The target was a secreted protein from Actinomycetes.

Target sequence: MVVTPDTLIRPRPVNHYRMFLTCYGDEFTYGWHHVDLFVHDELGREVNWVHWTVEADGPEAADASVRREEPDLVRTTPWEHHVSEFGMHYWTAEAAWD

Starting nanobody (VHH), numbered sequentially along the chain: QVQLVESGGGSVQAGGSLRLSCAASGTTSSLKFMGWFRQAPGKEREGVAALKTRGTMKYYADSVKGRFTVSLDNAKNTVYLQMNSLKPEDTALYYCAATEKNLAYPFEVEDYAYWGQGTQVTVSA

Predicted structure:
């Protein structure tokens, strides 16, 4: 590393951690509904996870729950729909602090 | 400017409980995260528990999940760490920390601008 006047230090990337939201279909939980927020490092490894309950399945309730539970968090991508190998429906999206 | 003052440390036998407190003063409305770090002799300072000051989300290190609970009293600007089922490996100097940054991962020491003086927790076998 070459050092110049005022020390050229390459700053750590501000957002080297990425956050992802997941919500689920009702058939999975018999009326228990939740949203997961996963934190991944720059290599894609999960390094943290938090969750909260919601009143209903699916992306609309998940978005409302984020506004209620974490008002500084914004979803930054569309919800992407998935079906697991066991037929469970779920949706994922990326998120960031506003 | 924010000042943090910890209290509640002490000695306890394994299996016991302690509650740490951290009173914040100054321009505390700007804080986004508060939490607890610890440092044992000869080891690096590590995150223990943290919470977002607006919202209900809380974060815990794997080694303390199910045993420790972090909470915030907004009226008193005081964050607490309830430590149950203490083990000798929990022995450390415990620091309160606070930051004005929103964090995707709240356990990087470099992200915290404000630190308390530390309070010692000693757990004997």
């Amino acid at each position: 590393m070459v050092v110049t006047p005022d020390t050229l230090i390459r700053p750590r990337p501000v957002n080297h951690y990425r956050m992802f939201l997941t919500c689920y279909g009702d058939e999975f939980t018999y009326g228990w509904h939740h949203v997961d927020l996963f934190v991944h490092d720059e290599l894609g490894r999960e390094v943290n996870w938090v969750h909260w309950t919601v009143e209903a399945d699916g992306p609309e309730a998940a978005d409302a729950s984020v506004r209620r539970e974490e008002p500084d968090l914004v979803r930054t991508t569309p919800w992407e729909h998935h079906v697991s190998e066991f037929g469970m429906h779920y949706w994922t999206a990326e998120a960031a602090w506003d | 400017q924010v000042q943090l003052v910890e209290s509640g440390g002490g000695s306890v036998q394994a299996g016991g409980s302690l509650r740490l407190s951290c009173a914040a003063s100054g321009t505390t409305s700007s804080l986004k995260f508060m939490g607890w770090f610890r440092q044992a002799p000869g080891k690096e300072r590590e995150g223990v528990a943290a919470l977002k000051t607006r919202g209900t989300m809380k974060y815990y290190a794997d080694s303390v999940k199910g045993r420790f609970t972090v909470s915030l009293d907004n009226a008193k600007n005081t964050v607490y760490l309830q430590m149950n089922s203490l083990k000798p490996e929990d022995t450390a100097l415990y620091y309160c920390a606070a930051t004005e940054k929103n964090l995707a991962y709240p356990f990087e020491v470099e992200d915290y601008a404000y630190w308390g003086q530390g309070t010692q927790v000693t757990v004997s076998a």

All structures and effects on binding described here were computed, and none was measured.

Round 1 tried Y105L in CDR3, after which the target was predicted to be bound worse than by the starting nanobody. The change replaced an aromatic ring and its hydroxyl with a smaller aliphatic side chain. Neither sequence could be placed on the target with confidence, so there were no contacts to explain the difference. The starting sequence remained the working design.

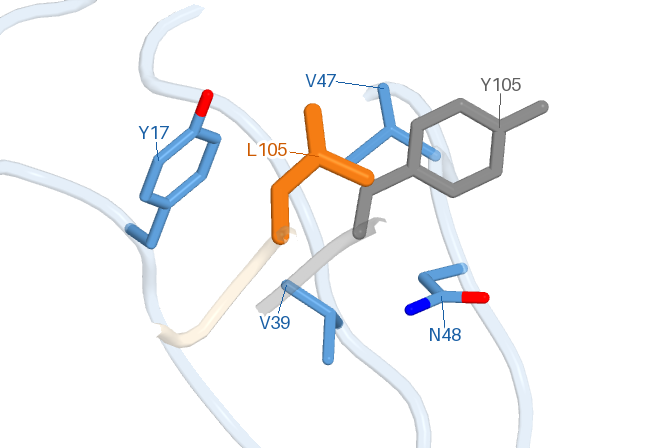
Y105L near the target's Tyr17, Val39, Val47 and Asn48, with the old side chain in gray, the new one in orange and target residues in blue. These views use one predicted model apiece and draw its polar contacts as dashes; the text follows the consensus of the predictions, so the two can differ.

In round 2, introducing Y59T into CDR2 raised the predicted affinity. Where the model had previously been unsure how the proteins met, it now placed Thr59 against Asn48, on a strand of the target, with a hydrogen bond between them. Threonine holds its hydroxyl close to the backbone, which probably suited a nearby amide better than tyrosine's long reach did. Y59T was carried into the working design.

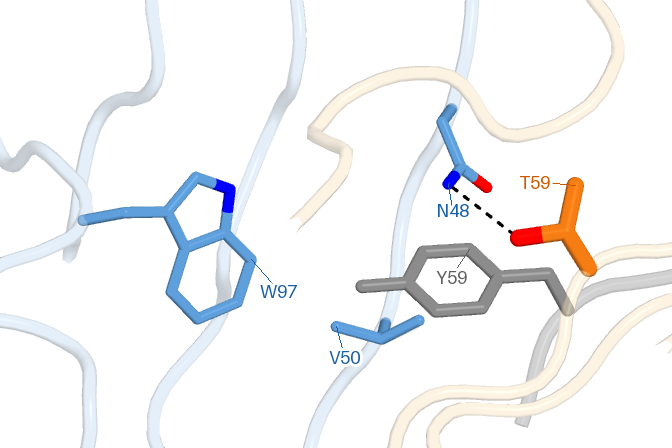
Y59T with the target's Asn48, Val50 and Trp97.

Round 3 made the CDR3 change L103Y, and its predicted effect was weaker binding. Leu103 had only grazed the target's Trp97, and the tyrosine variant had no reliable placement. A larger, stiffer side chain may have been hard to accommodate, though such a faint contact offered little evidence. Leucine stayed.

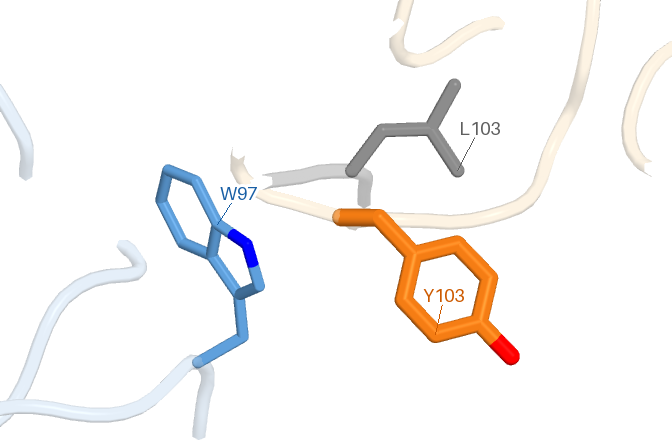
L103Y laid onto the earlier design's pose, beside the target's Trp97.

Round 4 paired K32H in CDR1 with P106L in CDR3, and the target was predicted to be bound far worse than by the working design. Lys32 had formed a salt bridge with Asp72 in a target loop, while Pro106 had just brushed the target's Asn48. The variant could not be docked convincingly. Histidine is shorter than lysine and mostly neutral, making it a poor substitute in a salt bridge, but removing proline could also have loosened CDR3. Either might have been responsible, and both changes were dropped.

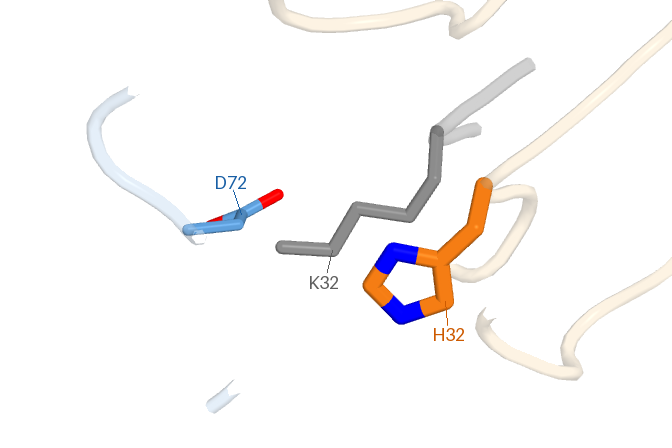
K32H with the target's Asp72.

In round 5, putting T59I into CDR2 lowered the predicted affinity. Thr59 had both touched and hydrogen-bonded to the target's Asn48, whereas isoleucine left the binding mode uncertain. Both side chains branch at the beta carbon, but isoleucine is larger and has no hydroxyl. That suggested a need for something small and polar here, and threonine was retained.

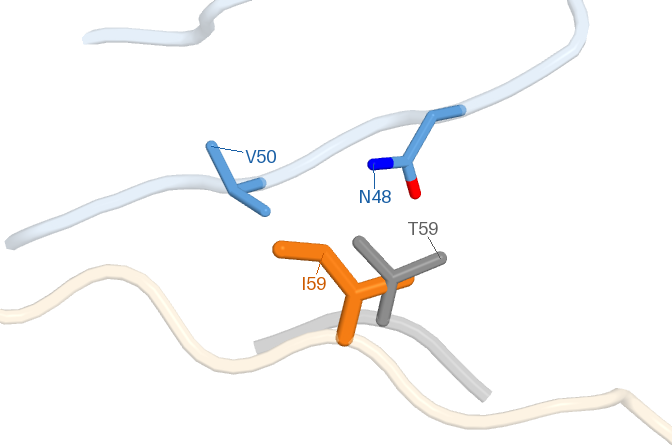
T59I with the target's Asn48 and Val50.

Round 6 tested T56H in CDR2, and the predicted effect was much stronger binding. Thr56 had hydrogen-bonded to the target's Glu70 through both backbone and side chain. His56 preserved those bonds, added one to the target's helical Glu69, and packed against both glutamates and Trp52. An imidazole can donate hydrogen bonds to carboxylates while offering a flat face to an aromatic neighbour, which plausibly explained the gain.

Elsewhere, the binder's Lys52 and Asn102 settled against the target's Asp72. The binder's Met57 lost its contact with Val50 and its backbone bond to Glu70, and its Ala104 left Val39. T56H joined the working design.

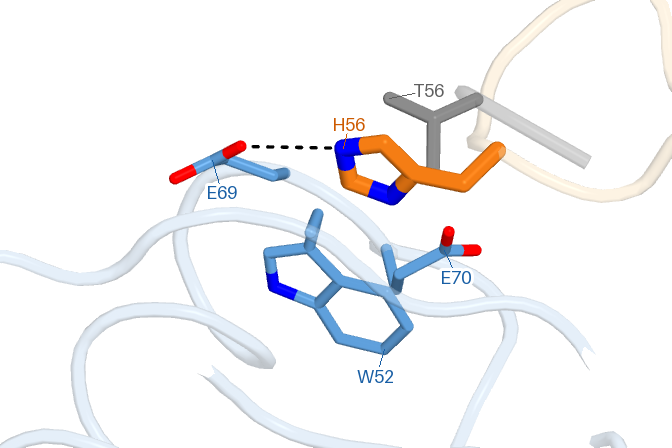
T56H with the target's Trp52, Glu69 and Glu70.

Following L103D in round 7, the target was predicted to be bound much less well. In the working design, this CDR3 leucine now made a backbone hydrogen bond to the target's Trp97, but with aspartate no dependable pose emerged. Any such backbone bond still depends on how the loop sits, and a negative charge near an acidic part of the target may have disturbed it. With tyrosine also having fared worse, a moderately sized aliphatic residue looked the best fit, and Leu103 remained.

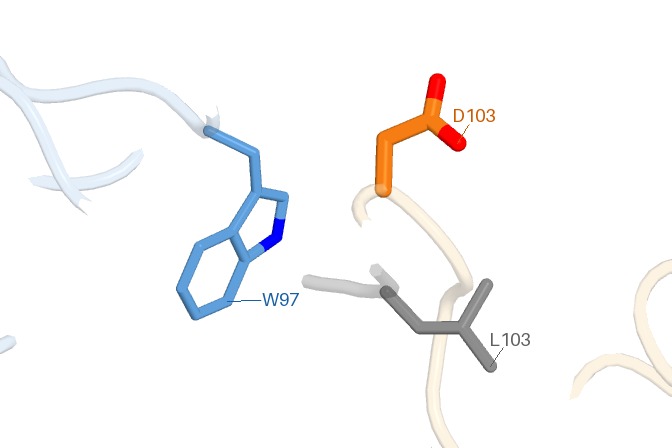
L103D laid onto the earlier design's pose, next to the target's Trp97.

In round 8, introducing N102M into CDR3 reduced the computed affinity. Asn102 had packed against the target's Asp72 and Trp97 and hydrogen-bonded to Asp72. Methionine kept the packing but could not supply the bond. The binder's Lys32 also lost its salt bridge to Asp72, and His56 lost its side-chain bond to Glu70. The binder's Lys52 gained a salt bridge to Glu70 and Met57 returned to Val50, but these apparently did not compensate. The change was discarded.

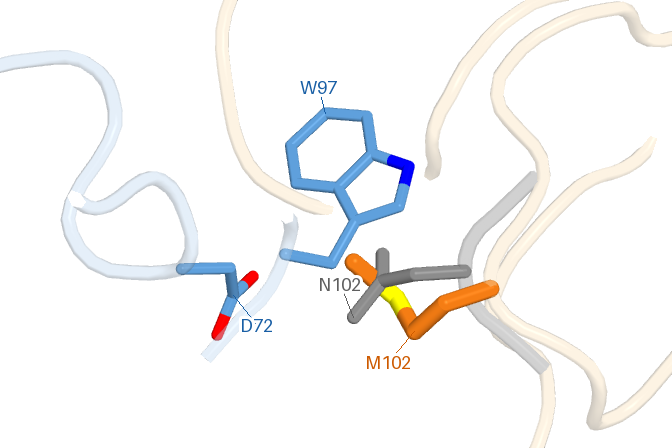
N102M with the target's Asp72 and Trp97.

Round 9 combined K52R in CDR2 with F107L in CDR3, and the predicted result was stronger binding. The binder's Lys52 had lain against the target's Asp72 and Trp97, forming a salt bridge with the aspartate. Arg52 kept the bridge and the tryptophan contact and added a hydrogen bond to the backbone of the target's Pro71, as its broad guanidinium group is well equipped to do. Neither phenylalanine nor leucine at binder position 107 touched the target consistently.

The binder's Lys58 also gained a backbone bond to Asn48. Meanwhile, His56 gave up its packing on Glu69 and side-chain bond to Glu70, and Asn102 stopped packing on Asp72. Arginine offered the more visible explanation, but an indirect effect of F107L could not be excluded. Both changes entered the working design.

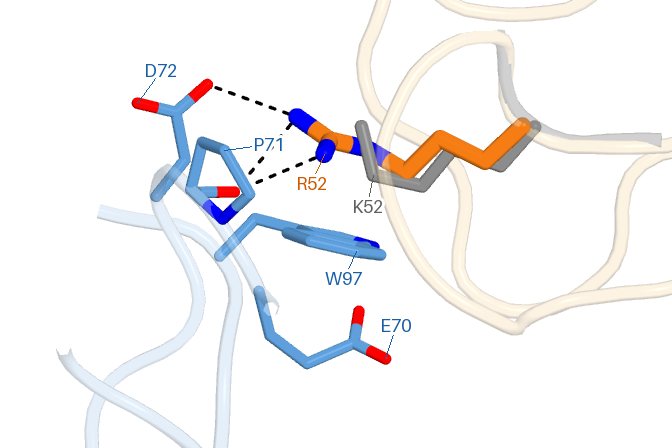
K52R with the target's Glu70, Pro71, Asp72 and Trp97.

Round 10 brought N102H/Y105F into CDR3, after which the modelled binding was far worse than the working design's. His102 rested against the target's Asp72 and Trp97 without reproducing asparagine's hydrogen bond to Asp72, and the binder's Lys32 again lost its salt bridge. Phe105 packed against the target's Tyr17 and Val47 just as Tyr105 had. The contacts therefore pointed toward position 102, although this pair alone could not settle the matter. Neither change was kept.

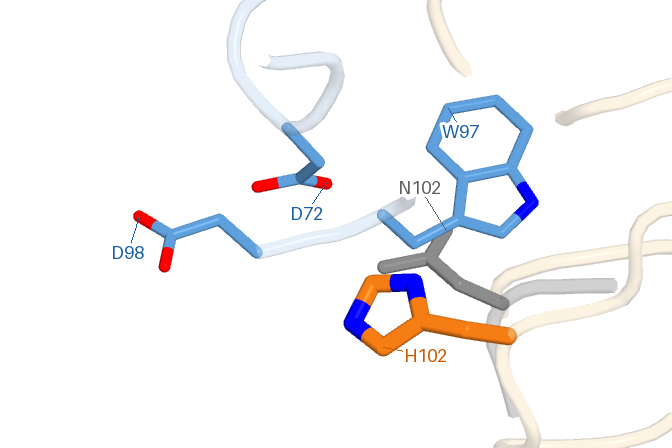
N102H with the target's Asp72, Trp97 and Asp98.

In round 11, making the N102G change in CDR3 sharply lowered the predicted affinity. Without a side chain, the residue lost its hydrogen bond to the target's Asp72 and had only marginal contact with Trp97. Lys32 of the binder lost its salt bridge too, while Arg52 and Arg54 lost their contacts with the target's Pro71.

The binder rearranged, with Arg54 forming a salt bridge to Asp72, Arg52 packing on that residue and His56 packing on Glu69, yet this was not enough. Every replacement of Asn102 so far had cost both its own bond and the Lys32 bridge, suggesting that it helped organize the binder around Asp72. Asparagine stayed.

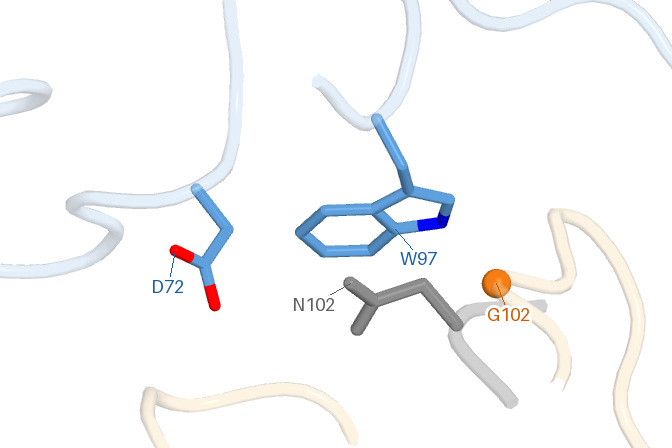
N102G with the target's Asp72 and Trp97.

Round 12 tried Y105F alone, and the expected binding was neither appreciably stronger nor weaker. Both rings packed against the target's Tyr17 and Val47, so the hydroxyl seemed dispensable. This implicated N102H as the main cause of the drop in round 10. Together with the leucine result in round 1, obtained on a different background, it also suggested that the aromatic ring was what mattered here. The working design kept Tyr105.

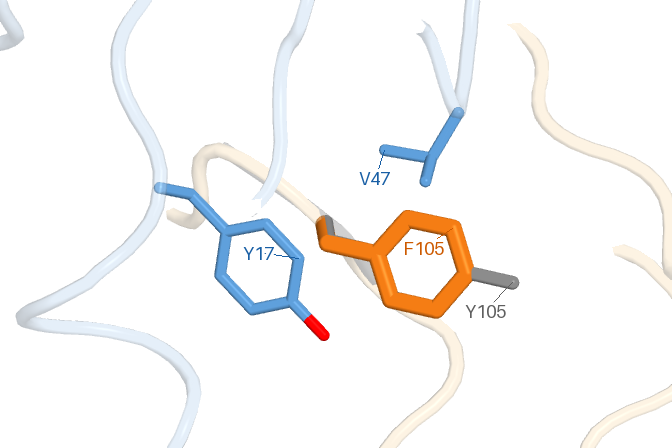
Y105F with the target's Tyr17 and Val47.

Following R52Y in CDR2 in round 13, the target was predicted to be held far more weakly. The binder's Tyr52 packed against the target's Glu70, Asp72 and Trp97 and hydrogen-bonded to both the side chain and backbone of Asp72. However, arginine's salt bridge and its bond to the Pro71 backbone were gone. Elsewhere in the binder, Phe33 reached Trp97, Asn102 packed on Asp72, and Arg54 formed a salt bridge with it. Despite all that contact, positive charge at position 52 itself appeared to matter more, and arginine was retained.

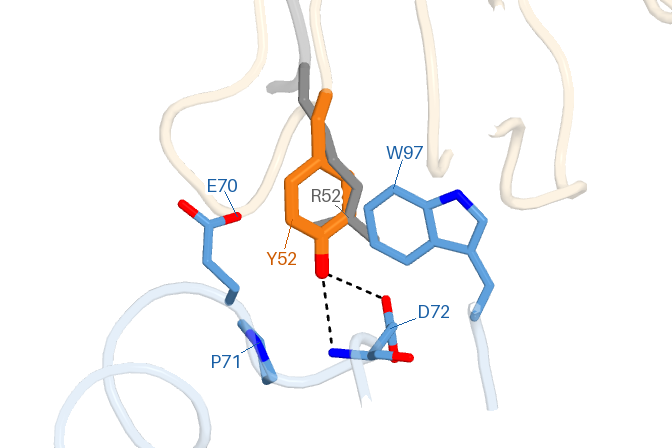
R52Y with the target's Glu70, Pro71, Asp72 and Trp97.

In round 14, introducing T59Y, which restored the original CDR2 residue, greatly lowered the computed affinity. Tyr59 still leaned on the target's Asn48 but lacked threonine's hydrogen bond. New packing of the binder's Phe33 on Trp97 and Met57 on Leu37 did not make up for it. This agreed with rounds 2 and 5: the position seemed to need a hydroxyl on a short side chain. Thr59 stayed.

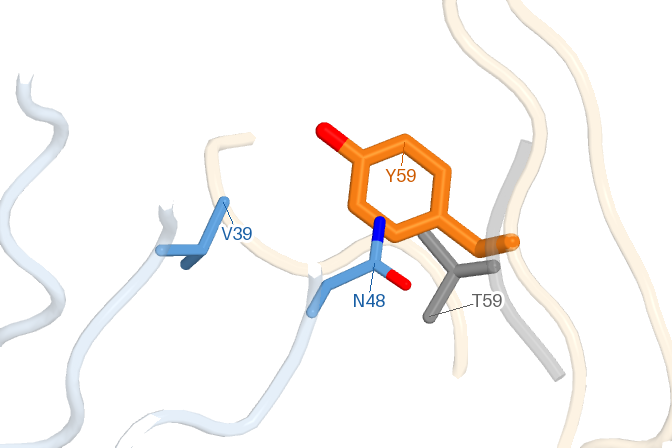
T59Y with the target's Val39 and Asn48.

Round 15 applied H56S/K58T to CDR2, and the predicted effect was much weaker binding. Ser56 hydrogen-bonded to the target's Glu70 through backbone and side chain, much as the original threonine had, but lost histidine's bond to Glu69 and its packing on Trp52 and Glu70. Thr58 preserved the backbone bond to the target's Asn48.

Farther away, the binder lost the Lys32 salt bridge and Asn102 bond to Asp72, along with the Arg52 bond to Pro71. It gained only packing, from Phe33 on Trp97 and from Arg52 and Arg54 on Asp72. Losing the imidazole was a plausible cause given round 6, but K58T was never tested separately. Both changes were dropped.

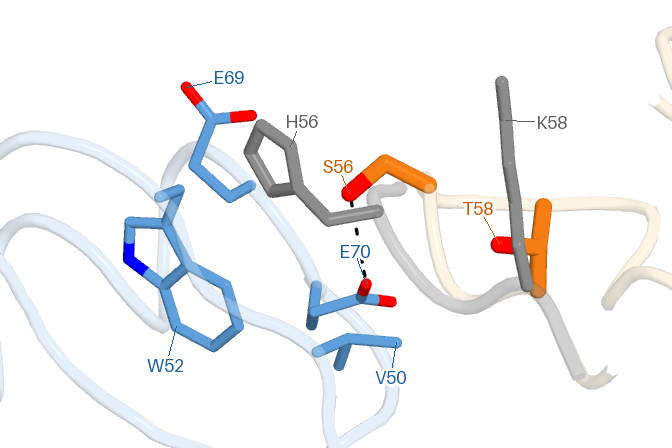
H56S/K58T with the target's Val50, Trp52, Glu69 and Glu70.

Round 16 placed N102I/E108W in CDR3, after which the target was predicted to be bound far worse than by the working design. Asn102 had hydrogen-bonded to the target's Asp72 and packed on Trp97, while Glu108 had hydrogen-bonded to the target's Tyr17. With large hydrophobic residues at both positions, the model no longer settled on a trustworthy complex. Another loss on replacing Asn102 fitted the earlier rounds, but the share due to E108W remained unknown. Neither was adopted.

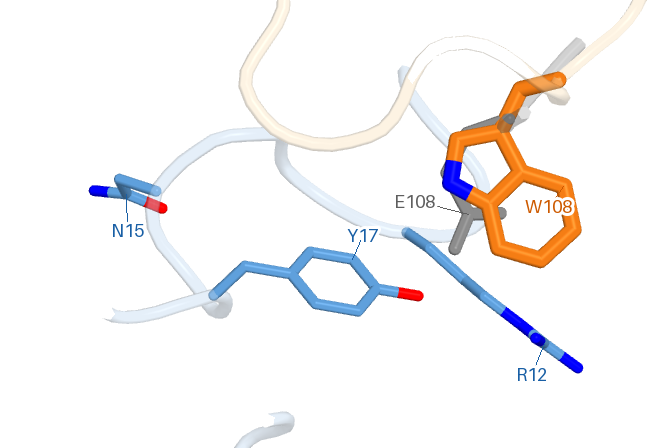
E108W with the target's Arg12, Asn15 and Tyr17.

The best design overall was the one from round 9, carrying K52R/T56H/Y59T/F107L. It had a confidently modelled interface and was predicted to bind far better than the starting nanobody.

Final sequence: QVQLVESGGGSVQAGGSLRLSCAASGTTSSLKFMGWFRQAPGKEREGVAALRTRGHMKTYADSVKGRFTVSLDNAKNTVYLQMNSLKPEDTALYYCAATEKNLAYPLEVEDYAYWGQGTQVTVSA

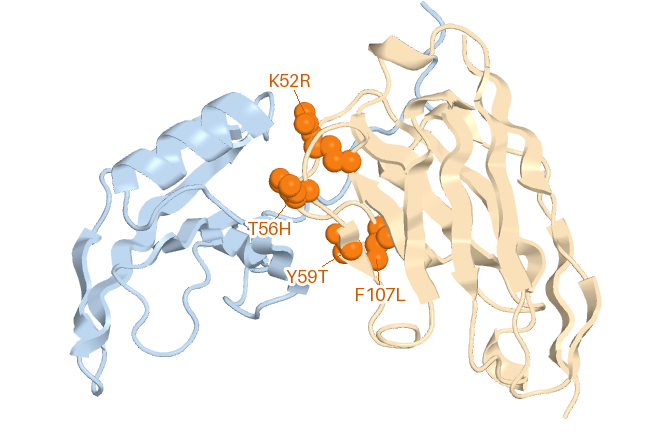
The whole final complex, with the target in pale blue, the binder in pale orange and the side chains that differ from the start as orange spheres.

Taken together, the predictions favored a binder that met the target's acidic stretch from Glu69 to Asp72 with positive charges and well-placed hydrogen-bond donors. Around Asp72, that meant Lys32, Arg52 and Asn102 on the binder, with Arg54 resting on the target's Pro71. At binder position 56 they favored histidine, which could bond to Glu69 while packing on the target's Trp52. At position 59 they favored a short, polar threonine facing Asn48.

The remaining modelled interface centred on the target's aromatic residues. Trp97 received packing from the binder's Arg52, Met57 and Asn102 and a backbone bond from Leu103. Tyr17 met the binder's Ala104, Glu108 and an aromatic ring at position 105, where tyrosine and phenylalanine served about equally.

The predictions argued against replacing Asn102, removing the charge at 52, shrinking 56 to a small hydroxyl-bearing residue, adding bulk at 59, or putting tyrosine or aspartate at 103. Above all, they disfavored trading the polar bonds at Asp72 and Asn48 for extra packing.